# Reading a binder's interface on bacterial dephospho-CoA kinase

## The target surface

The target is dephospho-CoA kinase from bacteria, the enzyme that performs the last step of coenzyme A synthesis. The binder is a 63-residue protein with three helices. Every structure and every binding effect described here is a computed prediction; nothing has been measured.

Target sequence: MAQQRILLTGMSGTGKSSVIDALRQRGVAAVDMDEPGWSTCNELGHQLWHEERLQRWLDAHAGQALVVSGCAENQRQFYAQFDHIVLLSAPAAVIRRRLAERSNNPYGKRPDELAEVMANRKEIEPLLRRRATHEIVTTKPLADVVAEVLALLVGDSTGGE

Starting binder sequence: DFWADEARRYARLTPAQRAGMRYNAPIPQALAFLEEEDDDEEDRELAERLRERLFERLDALLQ

In silico complex, binder last:
């Protein structure tokens, strides 16, 4: 049985945190790099993953299926340690609605913030796509997105649905 | 160089202004990505647009 490692990435509003929460509820080893202690901002405001902590966690889970989620400047250093690089994406209208409706993060609600999010999505998401091995559009129900991720974790030729 | 110019502008921001810069964090990621890829004309043009956007945002926050 192949135990796969997944790096789950995507722009703001694509559903990364919801997927990680659902995976944890199912007992999957999963880390959200946006949570306290996993990332920091450098002196220029750049988000950086805590490289040593992540490396120790990966080593401690050797031979286990696992998921790491996030989107940060130094994430590509870890790509070679993952079997799949999964991009979460969603249509622009869906991203706008999710940012307006979410209650746990006010970022993106002001017009200038929203404009920056949408510009970054347009110009930067394609770069994430170049290195992604899989893409899941998160307009489908969360359970279906999670099922696709679970299917990749086991490396089964029958695939998840 | 570009990063030195960014550092000089960022140093002038207040903590509240720096909170506004967190949504620009994807730009440094994209620039790092483009620096590691083969350097074709489309990628160079994108990098320049992203640099301009980053400085426009920093300058707007300093106003």
């Amino acid at each position: 049985m192949a135990q796969q490692r997944i790096l789950l990435t995507g722009m703001s509003g694509t559903g990364k945190s919801s997927v990680i929460d659902a995976l944890r509820q199912r007992g999957v080893a999963a880390v959200d790099m946006d949570e306290p202690g996993w990332s920091t901002c450098n002196e220029l405001g750049h988000q950086l993953w805590h490289e040593e902590r992540l490396q120790r966690w990966l080593d401690a889970h050797a031979g286990q299926a696992l998921v790491v989620s996030g989107c940060a400047e130094n994430q590509r250093q870890f790509y070679a340690q993952f079997d799949h690089i999964v991009l979460l994406s969603a249509p622009a209208a869906v991203i706008r609605r999710r940012l307006a409706e979410r209650s746990n993060n006010p970022y993106g609600k002001r017009p200038d913030e929203l404009a920056e999010v949408m510009a970054n999505r347009k110009e930067i998401e394609p770069l994430l796509r170049r290195r992604a091995t899989h893409e899941i559009v998160t307009t489908k129900p969360l359970a279906d997105v999670v099922a696709e991720v679970l299917a990749l974790l086991v490396g089964d030729s029958t695939g998840g649905e | 160089d570009f990063w030195a110019d960014e550092a000089r502008r960022y140093a002038r921001l207040t903590p509240a202004q720096r909170a506004g810069m967190r949504y620009n964090a994807p730009i440094p990621q994209a620039l790092a990505f483009l620096e590691e890829e083969d350097d074709d004309e489309e990628d160079r043009e994108l990098a320049e647009r992203l640099r301009e956007r980053l400085f426009e945002r920093l300058d707007a926050l300093l106003q």

The target's site mixes three kinds of surface. Arg76, Arg130 and Arg131 form a positive patch, while Glu43, Glu73, Asp112, Glu116 and Glu123 supply negative charge. Between them lie nonpolar residues such as Leu44, Ile124 and Leu127. The binder's helix 1 sits near the target's Glu43 to His46, helix 2 crosses the middle, and helix 3 runs along the helix that carries Glu123 and Leu127.

## Helix 2, helix 3 and the arginine patch

The first mutant combines Y23I, L50E and R53A. In the parent, binder Tyr23 packs against the target's Tyr107, and Leu50 against Ile124. Arg53 forms salt bridges with Glu116 and Glu123, hydrogen-bonds to Asn120 and touches Ala119. Computed binding goes down sharply, and the model no longer settles on a reliable complex. L50E probably hurts by setting a charge against nonpolar Ile124, though the three changes can't be separated. The parent stays.

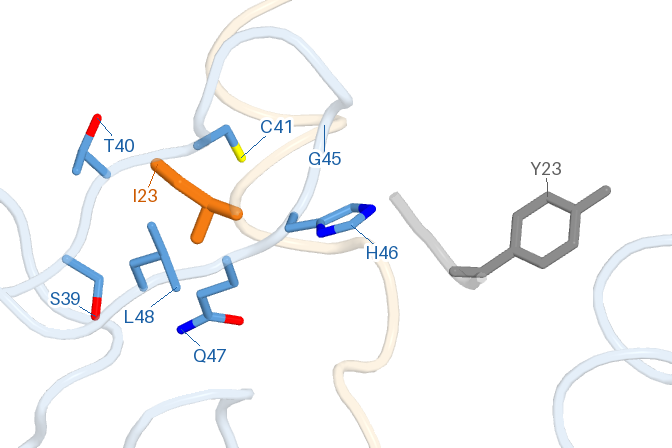
Binder replacement Y23I laid onto the parent's pose, with the old side chain in gray, the new one in orange and target residues, including Gly45 and His46, in blue. In every panel, a dashed line is a polar contact in that particular model; a bond that most other predictions lack is treated as absent in the text.

Another mutant carries R22Q, F33V and L46F. Arg22 makes only marginal contact with the target's Cys41. Phe33 lies across Arg76, Leu127, Arg130 and Arg131, and its backbone hydrogen-bonds to Arg76. Leu46 packs on Glu123 and Leu127. The set is expected to reduce affinity greatly, with no dependable placement of the binder, so the parent is kept. One likely cost is the smaller side chain of Val33, which offers less cover than Phe.

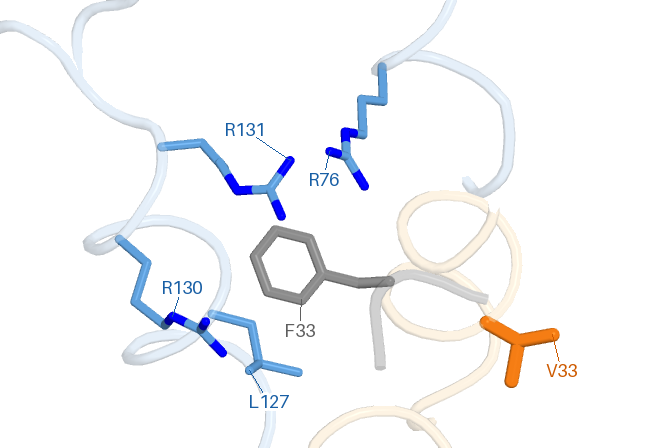
Binder replacement F33V beside the target's Arg76, Leu127, Arg130 and Arg131.

Y10M, L46D and R49H come next, on the same parent. Tyr10 rests on the target's Glu43, Leu44 and Gly45; Leu46 covers Glu123 and Leu127; Arg49 pairs with Glu123. Again computed binding falls a long way and the predicted complex is unreliable. The parent is unchanged. L46D plausibly contributes, since it swaps a nonpolar side chain for a negative one close to Glu123.

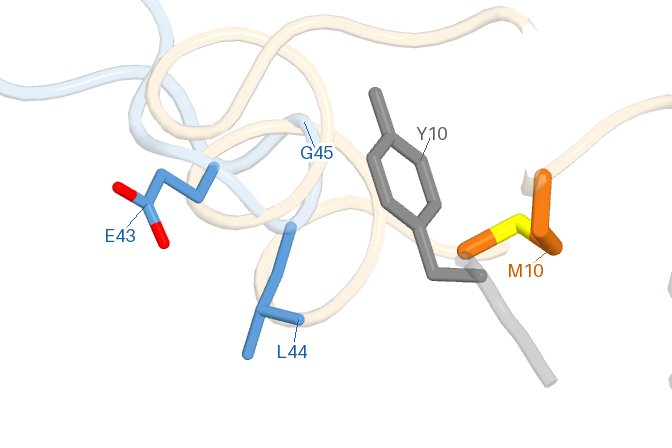
Binder replacement Y10M laid onto the parent's pose, near the target's Glu43, Leu44 and Gly45.

The mutant with E6F, E37A and L50A touches all three regions. Glu6 packs on the target's Leu44 and hydrogen-bonds to His46, Glu37 forms salt bridges with Arg76 and Arg131, and Leu50 packs on Ile124. A large loss of affinity is predicted, without a trustworthy pose, and the parent remains. E37A removes a negative charge that faces two arginines, which may explain part of the loss.

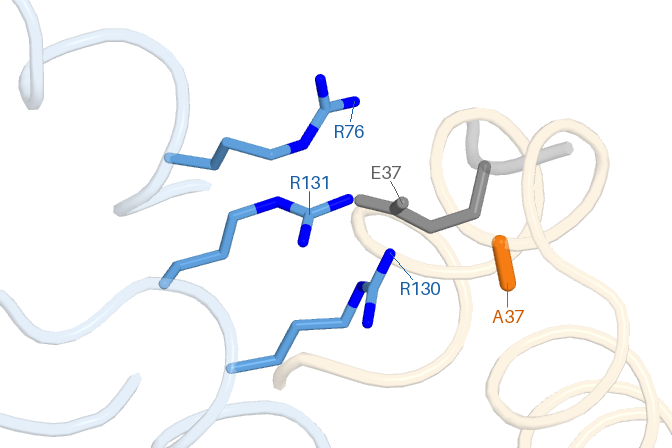
Binder replacement E37A facing the target's Arg76, Arg130 and Arg131.

Q29Y, F33A and E37Y are combined in the following mutant. Gln29 packs on the target's Cys71, Ala72 and Glu73 and hydrogen-bonds to the backbone of Ala72. Phe33 and Glu37 hold their places over the arginine patch. Computed binding drops steeply, the complex is not confidently modelled, and the parent carries on. F33A gives up most of a large side chain and E37Y gives up a charge, so the patch probably loses both cover and pairing.

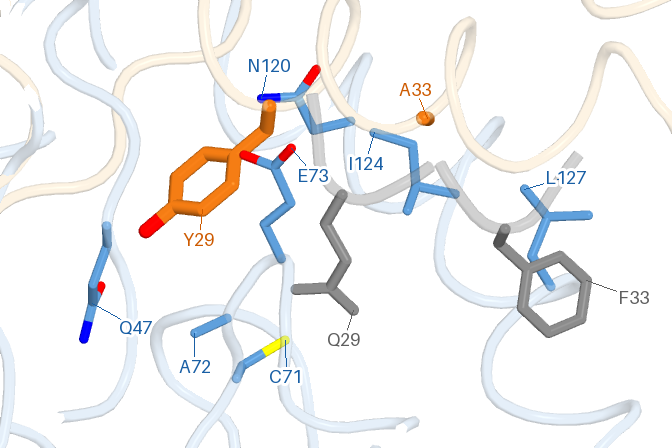
Binder replacements Q29Y and F33A laid onto the parent's pose, around the target's Cys71, Ala72, Glu73 and Leu127.

In the mutant with Y23M, P26I and R53Q, the old Tyr23 touches the target's Tyr107 and Pro26 packs on Met11 and Asn120. Arg53 bridges Glu116 and Glu123. Affinity is expected to fall heavily, no clear binding pose emerges, and the parent stands. R53Q keeps a polar group but loses the positive charge that suits two glutamates, a likely part of the cost.

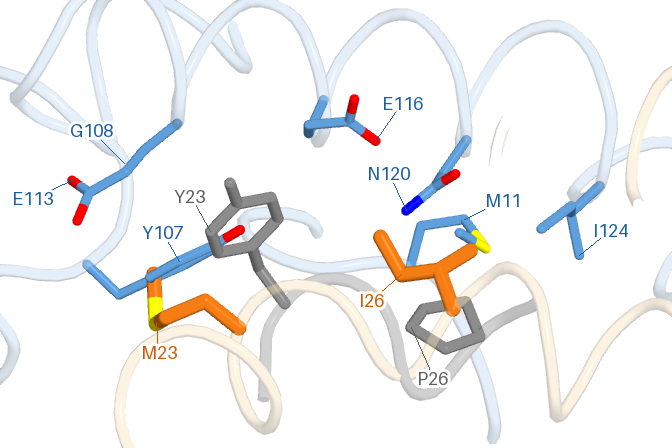
Binder replacements P26I and Y23M laid onto the parent's pose, near the target's Met11, Tyr107, Asn120 and Ile124.

## Helix 1 and the Glu43–Leu44 edge

This mutant carries A7R, Y10F and D43N. Ala7 only grazes the target's Leu44, Tyr10 packs on Glu43, Leu44 and Gly45, and Asp43 forms a salt bridge with Arg130. Computed binding goes up, and all three replacements are carried into a new parent. Arg7 now packs on Leu44, Phe10 keeps Glu43 and Leu44 but not Gly45, and Asn43 hydrogen-bonds to Arg130. The longer side chain at position 7 may help by covering more of Leu44, but no single replacement can claim the gain.

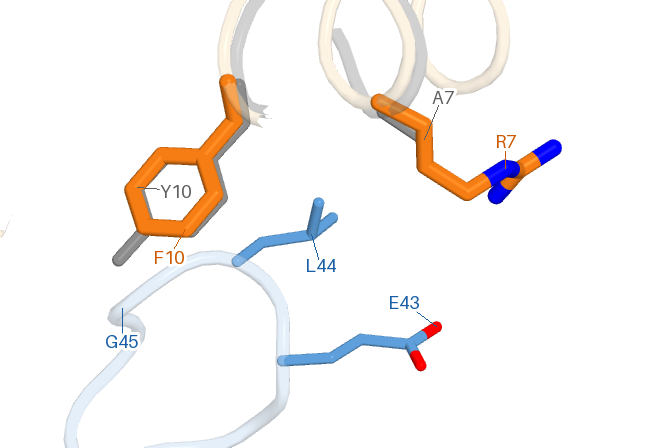
Binder replacements Y10F and A7R beside the target's Glu43, Leu44 and Gly45.

On that parent, a mutant replaces three neighbors: A32V, E36V and E37V. Ala32 packs on the target's Glu73. Glu36 pairs with Arg76, and Glu37 with Arg76, Arg130 and Arg131. The outcome is a severe predicted loss of affinity and no convincing complex, so the parent is retained. Removing two negative charges opposite a cluster of arginines is the likeliest reason.

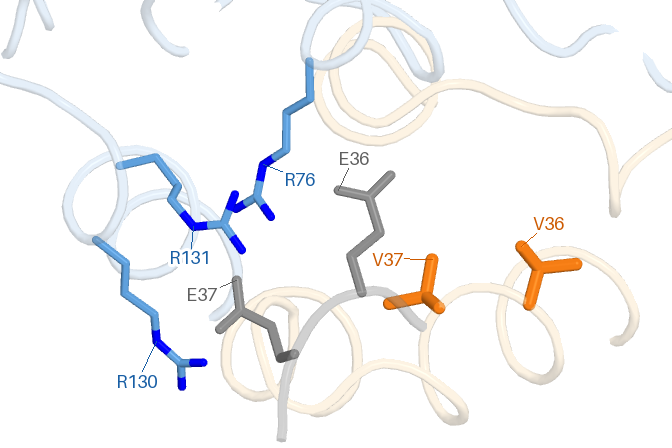
Binder replacements E37V and E36V laid onto the parent's pose, opposite the target's Arg76, Arg130 and Arg131.

R7K, P26K and R49D form another mutant. Arg7 packs on the target's Leu44, Pro26 on Asn120, and Arg49 pairs with Glu123. Computed binding goes down, plainly though not drastically, and the parent holds. Lys7 keeps Leu44 and gains a salt bridge with Glu43; Lys26 hydrogen-bonds to the backbone of Cys71 and packs on Asn120 and Ile124. Asp49, however, has no steady contact with the target. Turning a positive charge negative near Glu123 probably outweighs the new contacts.

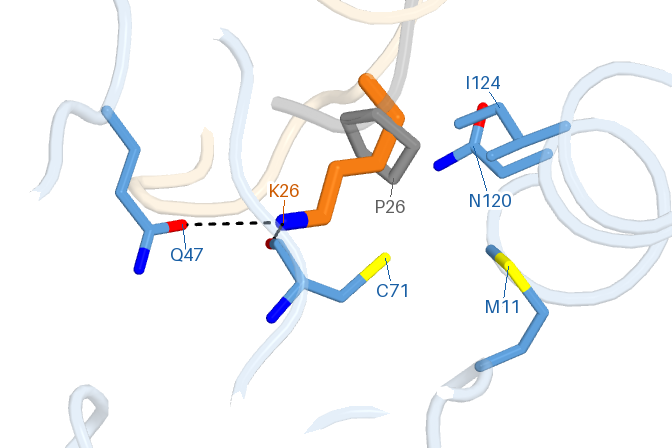
Binder replacement P26K near the target's Met11, Cys71, Asn120 and Ile124.

## The middle of helix 2 and the 71–73 loop

A mutant of the same parent joins Y23G, N24S and Q29V. In this parent's model, Tyr23 has no steady contact with the target. Asn24 packs on Tyr107 and Glu116 and hydrogen-bonds to Glu116 and Asn120, while Gln29 packs on Cys71, Ala72 and Glu73. The set is expected to enhance affinity, and all three replacements join the parent. Gly23 now hydrogen-bonds to Asn120 through its backbone, Ser24 hardly reaches Glu116, and Val29 keeps all three of Gln29's contacts. A nonpolar side chain may suit the packing at position 29 better, though the gain belongs to the set.

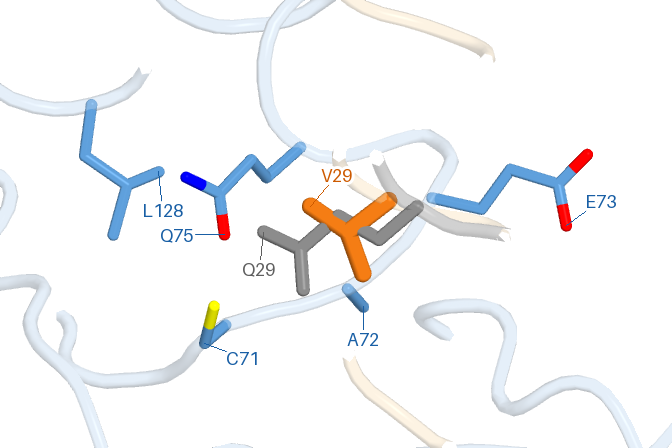
Binder replacement Q29V by the target's Cys71, Ala72, Glu73 and Gln75.

From this newer parent comes a mutant with E6I, V29L and F33L. Glu6 packs on the target's Leu44 and hydrogen-bonds to His46, Val29 covers the 71–73 loop, and Phe33 packs on Gln75, Arg76, Leu128 and Arg131. Computed binding is essentially unchanged, and the parent stays. Ile6 keeps Leu44 but loses the hydrogen bond. Leu29 packs on Ala72, Glu73 and Gln75; Leu33 packs on Arg76, Leu127 and Arg131, and its backbone hydrogen-bonds to Arg131. All three new side chains are sizeable and nonpolar, which probably preserves enough packing to balance the losses.

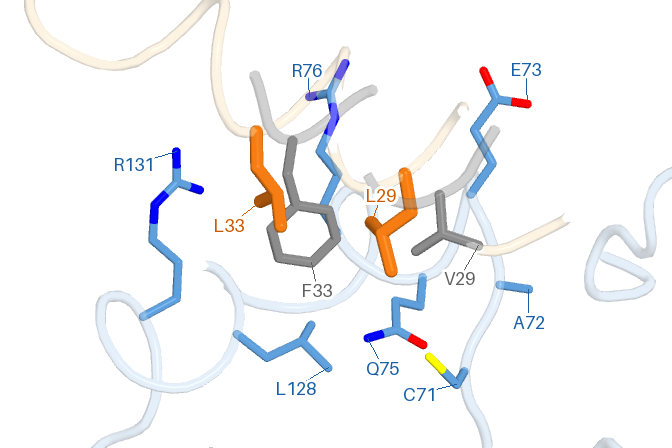
Binder replacements F33L and V29L near the target's Ala72, Glu73, Arg76 and Arg131.

R7E, N43S and L46V make up the following mutant. Arg7 packs on the target's Glu43 and Leu44 and pairs with Glu43, Asn43 hydrogen-bonds to Arg130, and Leu46 packs on Leu127. A plain drop in affinity is predicted, leaving the parent in place. Glu7 still packs on Leu44 but sits close to Glu43, where like charges likely repel. Ser43 and Val46 retain only faint contacts, with Arg130 and Glu123 respectively, so they may share the cost.

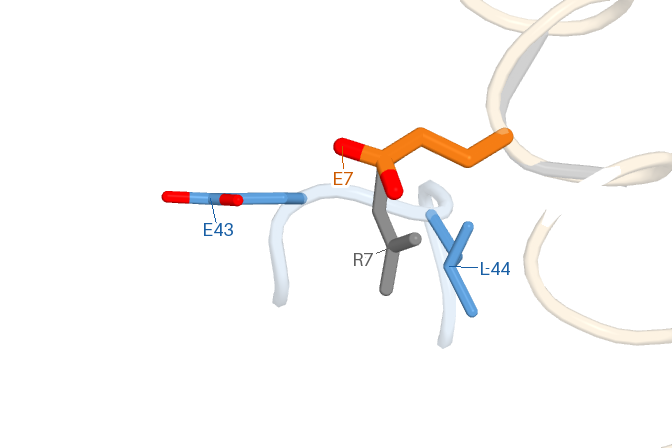
Binder replacement R7E near the target's Glu43 and Leu44.

Position 7 changes again in the mutant with R7L, A32Q and E36D. The old Arg7 packs on the target's Glu43 and Leu44 and pairs with Glu43, Ala32 packs on Glu73, and Glu36 packs on and pairs with Arg76. Computed binding holds level, so the parent is not replaced. Leu7 still covers Glu43 and Leu44, Gln32 still packs on Glu73, and Asp36 preserves the salt bridge. Keeping the packing at position 7 and the charge at position 36 probably accounts for the small effect.

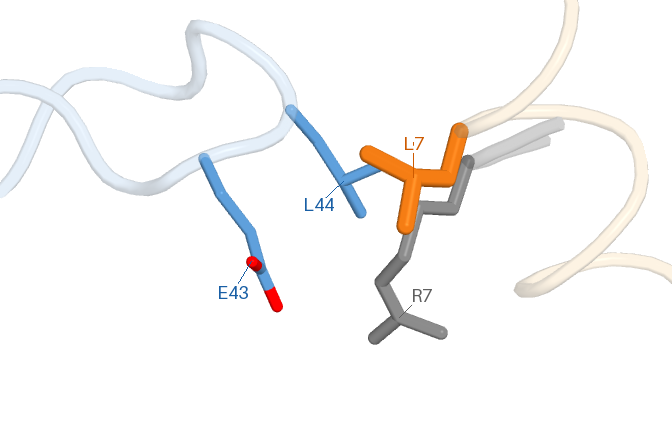
Binder replacement R7L beside the target's Glu43 and Leu44.

## Helix 3 and the contacts around it

G23S, E37L and L50K are placed together on the parent. Gly23 hydrogen-bonds to the target's Asn120 through its backbone, Glu37 pairs with Arg130, and Leu50 packs on Ile124. Affinity is predicted to collapse, along with confidence in the complex, and the parent stays. E37L takes away the charge that answers Arg130, a probable contributor; the effect of G23S itself can't be read from this set.

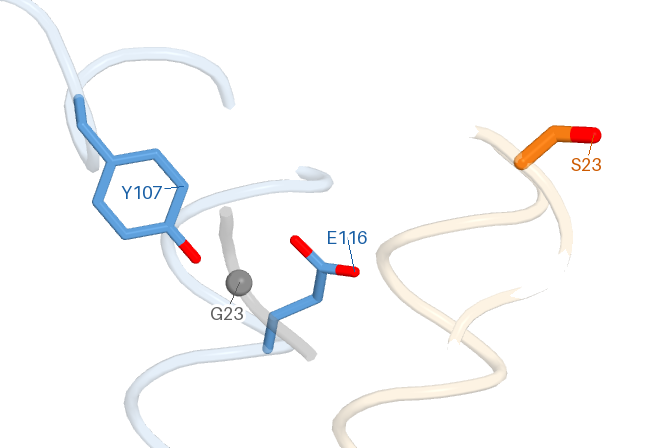
Binder replacement G23S laid onto the parent's pose, near the target's Tyr107 and Glu116.

The mutant with F10L, E36Q and L50I makes milder changes in size and shape. Phe10 packs on the target's Glu43, Leu44 and Gly45, Glu36 packs on and pairs with Arg76, and Leu50 packs on Ile124. Even so, computed binding falls severely, and the parent remains. Here the contacts can be followed: Leu10 keeps only Leu44, Gln36 has a hydrogen bond in place of the salt bridge, and Ile50 loses Ile124 and just brushes Glu123. Less packing at positions 10 and 50, plus a lost charge, probably adds up.

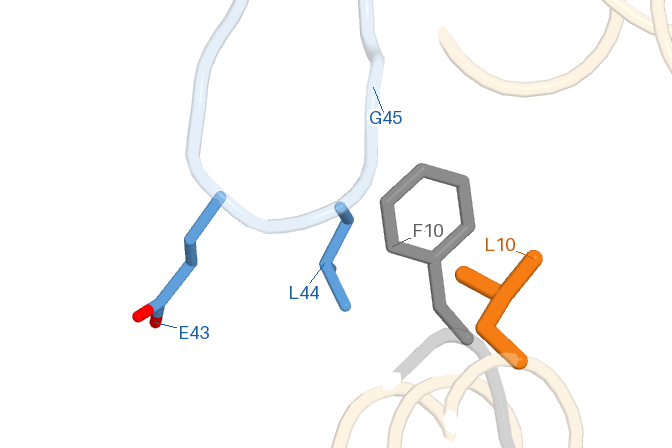
Binder replacement F10L by the target's Glu43, Leu44 and Gly45.

V29S, L46M and R57G are the replacements in another mutant. Val29 packs on the target's Cys71, Ala72 and Glu73, Leu46 packs on Leu127, and Arg57 pairs with Asp112 and Glu116. The set is expected to reduce affinity greatly, with no stable answer for how the proteins meet. The parent is kept. R57G removes a positive charge facing two acidic residues, which is a likely cost, but V29S also gives up nonpolar surface.

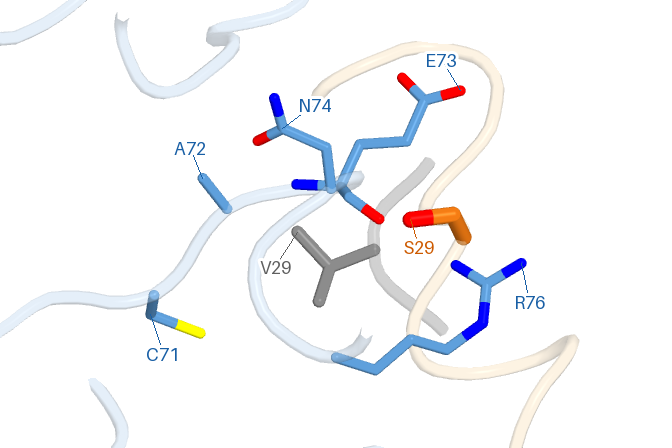
Binder replacement V29S laid onto the parent's pose, near the target's Cys71, Ala72 and Glu73.

With P28A, L34M and E42R, the old Pro28 packs on the target's His46, Leu34 packs on Leu127, and Glu42 lies at the fringe of Arg130. Computed binding goes down clearly, and the parent continues. Ala28 and Met34 keep their partners, while Arg42 has no steady contact. These contacts don't explain the drop; a positive charge introduced in the neighborhood of Arg130 is one possible factor.

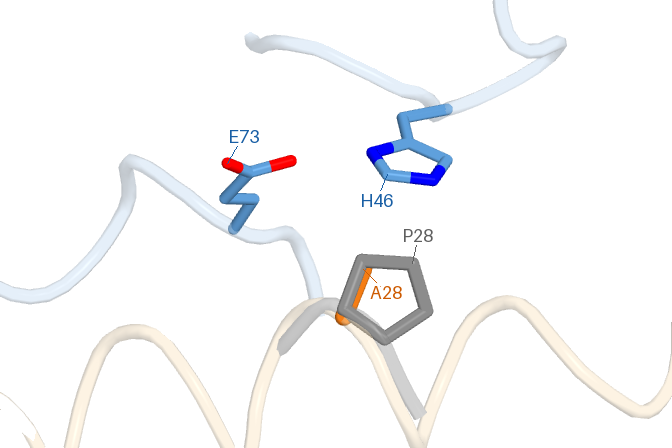
Binder replacement P28A near the target's His46 and Glu73.

P28M, E42T and L50R revisit similar ground. In the parent, Pro28 packs on the target's His46, Glu42 sits at the edge of Arg130, and Leu50 packs on Ile124. A very large loss of affinity is predicted, with the complex left unresolved, and the parent is unchanged. L50R probably matters, because it puts a charge where a nonpolar side chain meets Ile124.

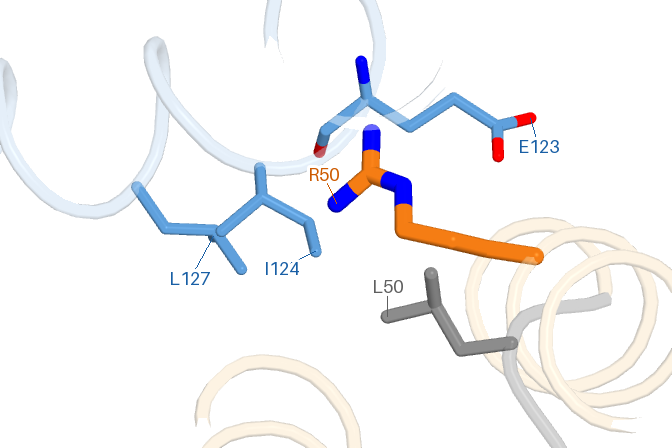
Binder replacement L50R laid onto the parent's pose, near the target's Glu123, Ile124 and Leu127.

N43Q, L46Y and R49W all fall on helix 3. Asn43 hydrogen-bonds to the target's Arg130, Leu46 packs on Leu127, and Arg49 pairs with Glu123. Computed binding drops far below the parent's, and the modelled complex can't be relied on. R49W swaps the positive charge facing Glu123 for a bulky neutral group, a likely part of the problem. The parent stands.

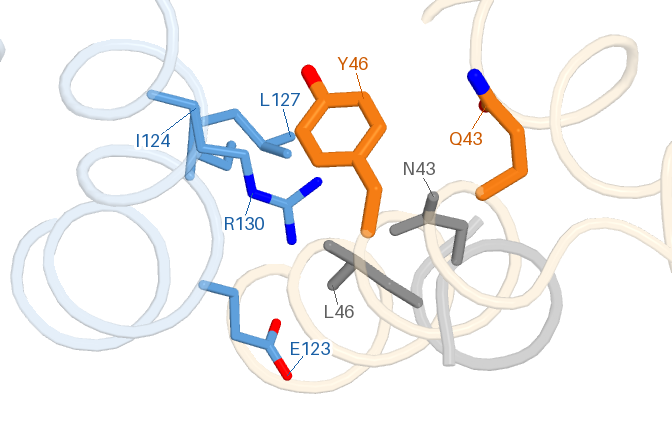
Binder replacements L46Y and N43Q laid onto the parent's pose, near the target's Glu123, Leu127 and Arg130.

## The whole interface

The overall best is therefore the parent that carries A7R, Y10F, Y23G, N24S, Q29V and D43N. Its computed binding is far better than the starting design's, and its interface is confidently modelled.

Final binder sequence: DFWADERRRFARLTPAQRAGMRGSAPIPVALAFLEEEDDDEENRELAERLRERLFERLDALLQ

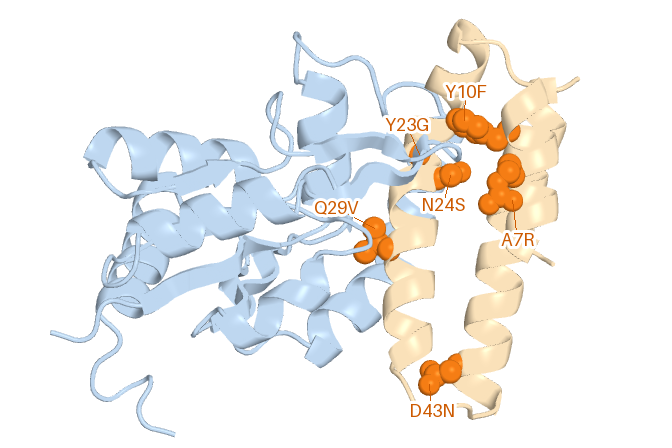
The whole final complex, with the target in pale blue, the binder in pale orange and the side chains that differ from the start as orange spheres.

## What this target wants from a binder

The predictions favor a binder that answers each kind of surface in turn. Because replacements were always tested in groups, these are patterns, not isolated effects.

Against the target's Arg76, Arg130 and Arg131, they favor negative charge at binder positions 36 and 37. Asp is tolerated at 36, but sets with neutral replacements at either position all fall sharply. Position 33 wants a large nonpolar side chain: Phe or Leu holds up, while sets with Val or Ala do not.

Facing the target's acidic residues, Arg is favored at positions 49, 53 and 57, and every set that removes one is predicted to bind less well. Between those charges, Leu50 meets Ile124 and Leu46 meets Leu127. Every set that changes either Leu loses computed binding, even when the new residue is also nonpolar, so both are best left alone.

At the 71–73 loop, position 29 favors a nonpolar side chain of moderate size, Val or Leu; sets with Tyr or Ser fare badly. On helix 1, an aromatic residue at position 10 suits Glu43 and Leu44, with Phe in the best design. Position 7 accepts Arg or Leu, and negative charge there is best avoided beside Glu43. Pro26 and Pro28 also look worth keeping, since no set that replaces either one improves, although the contacts don't show why.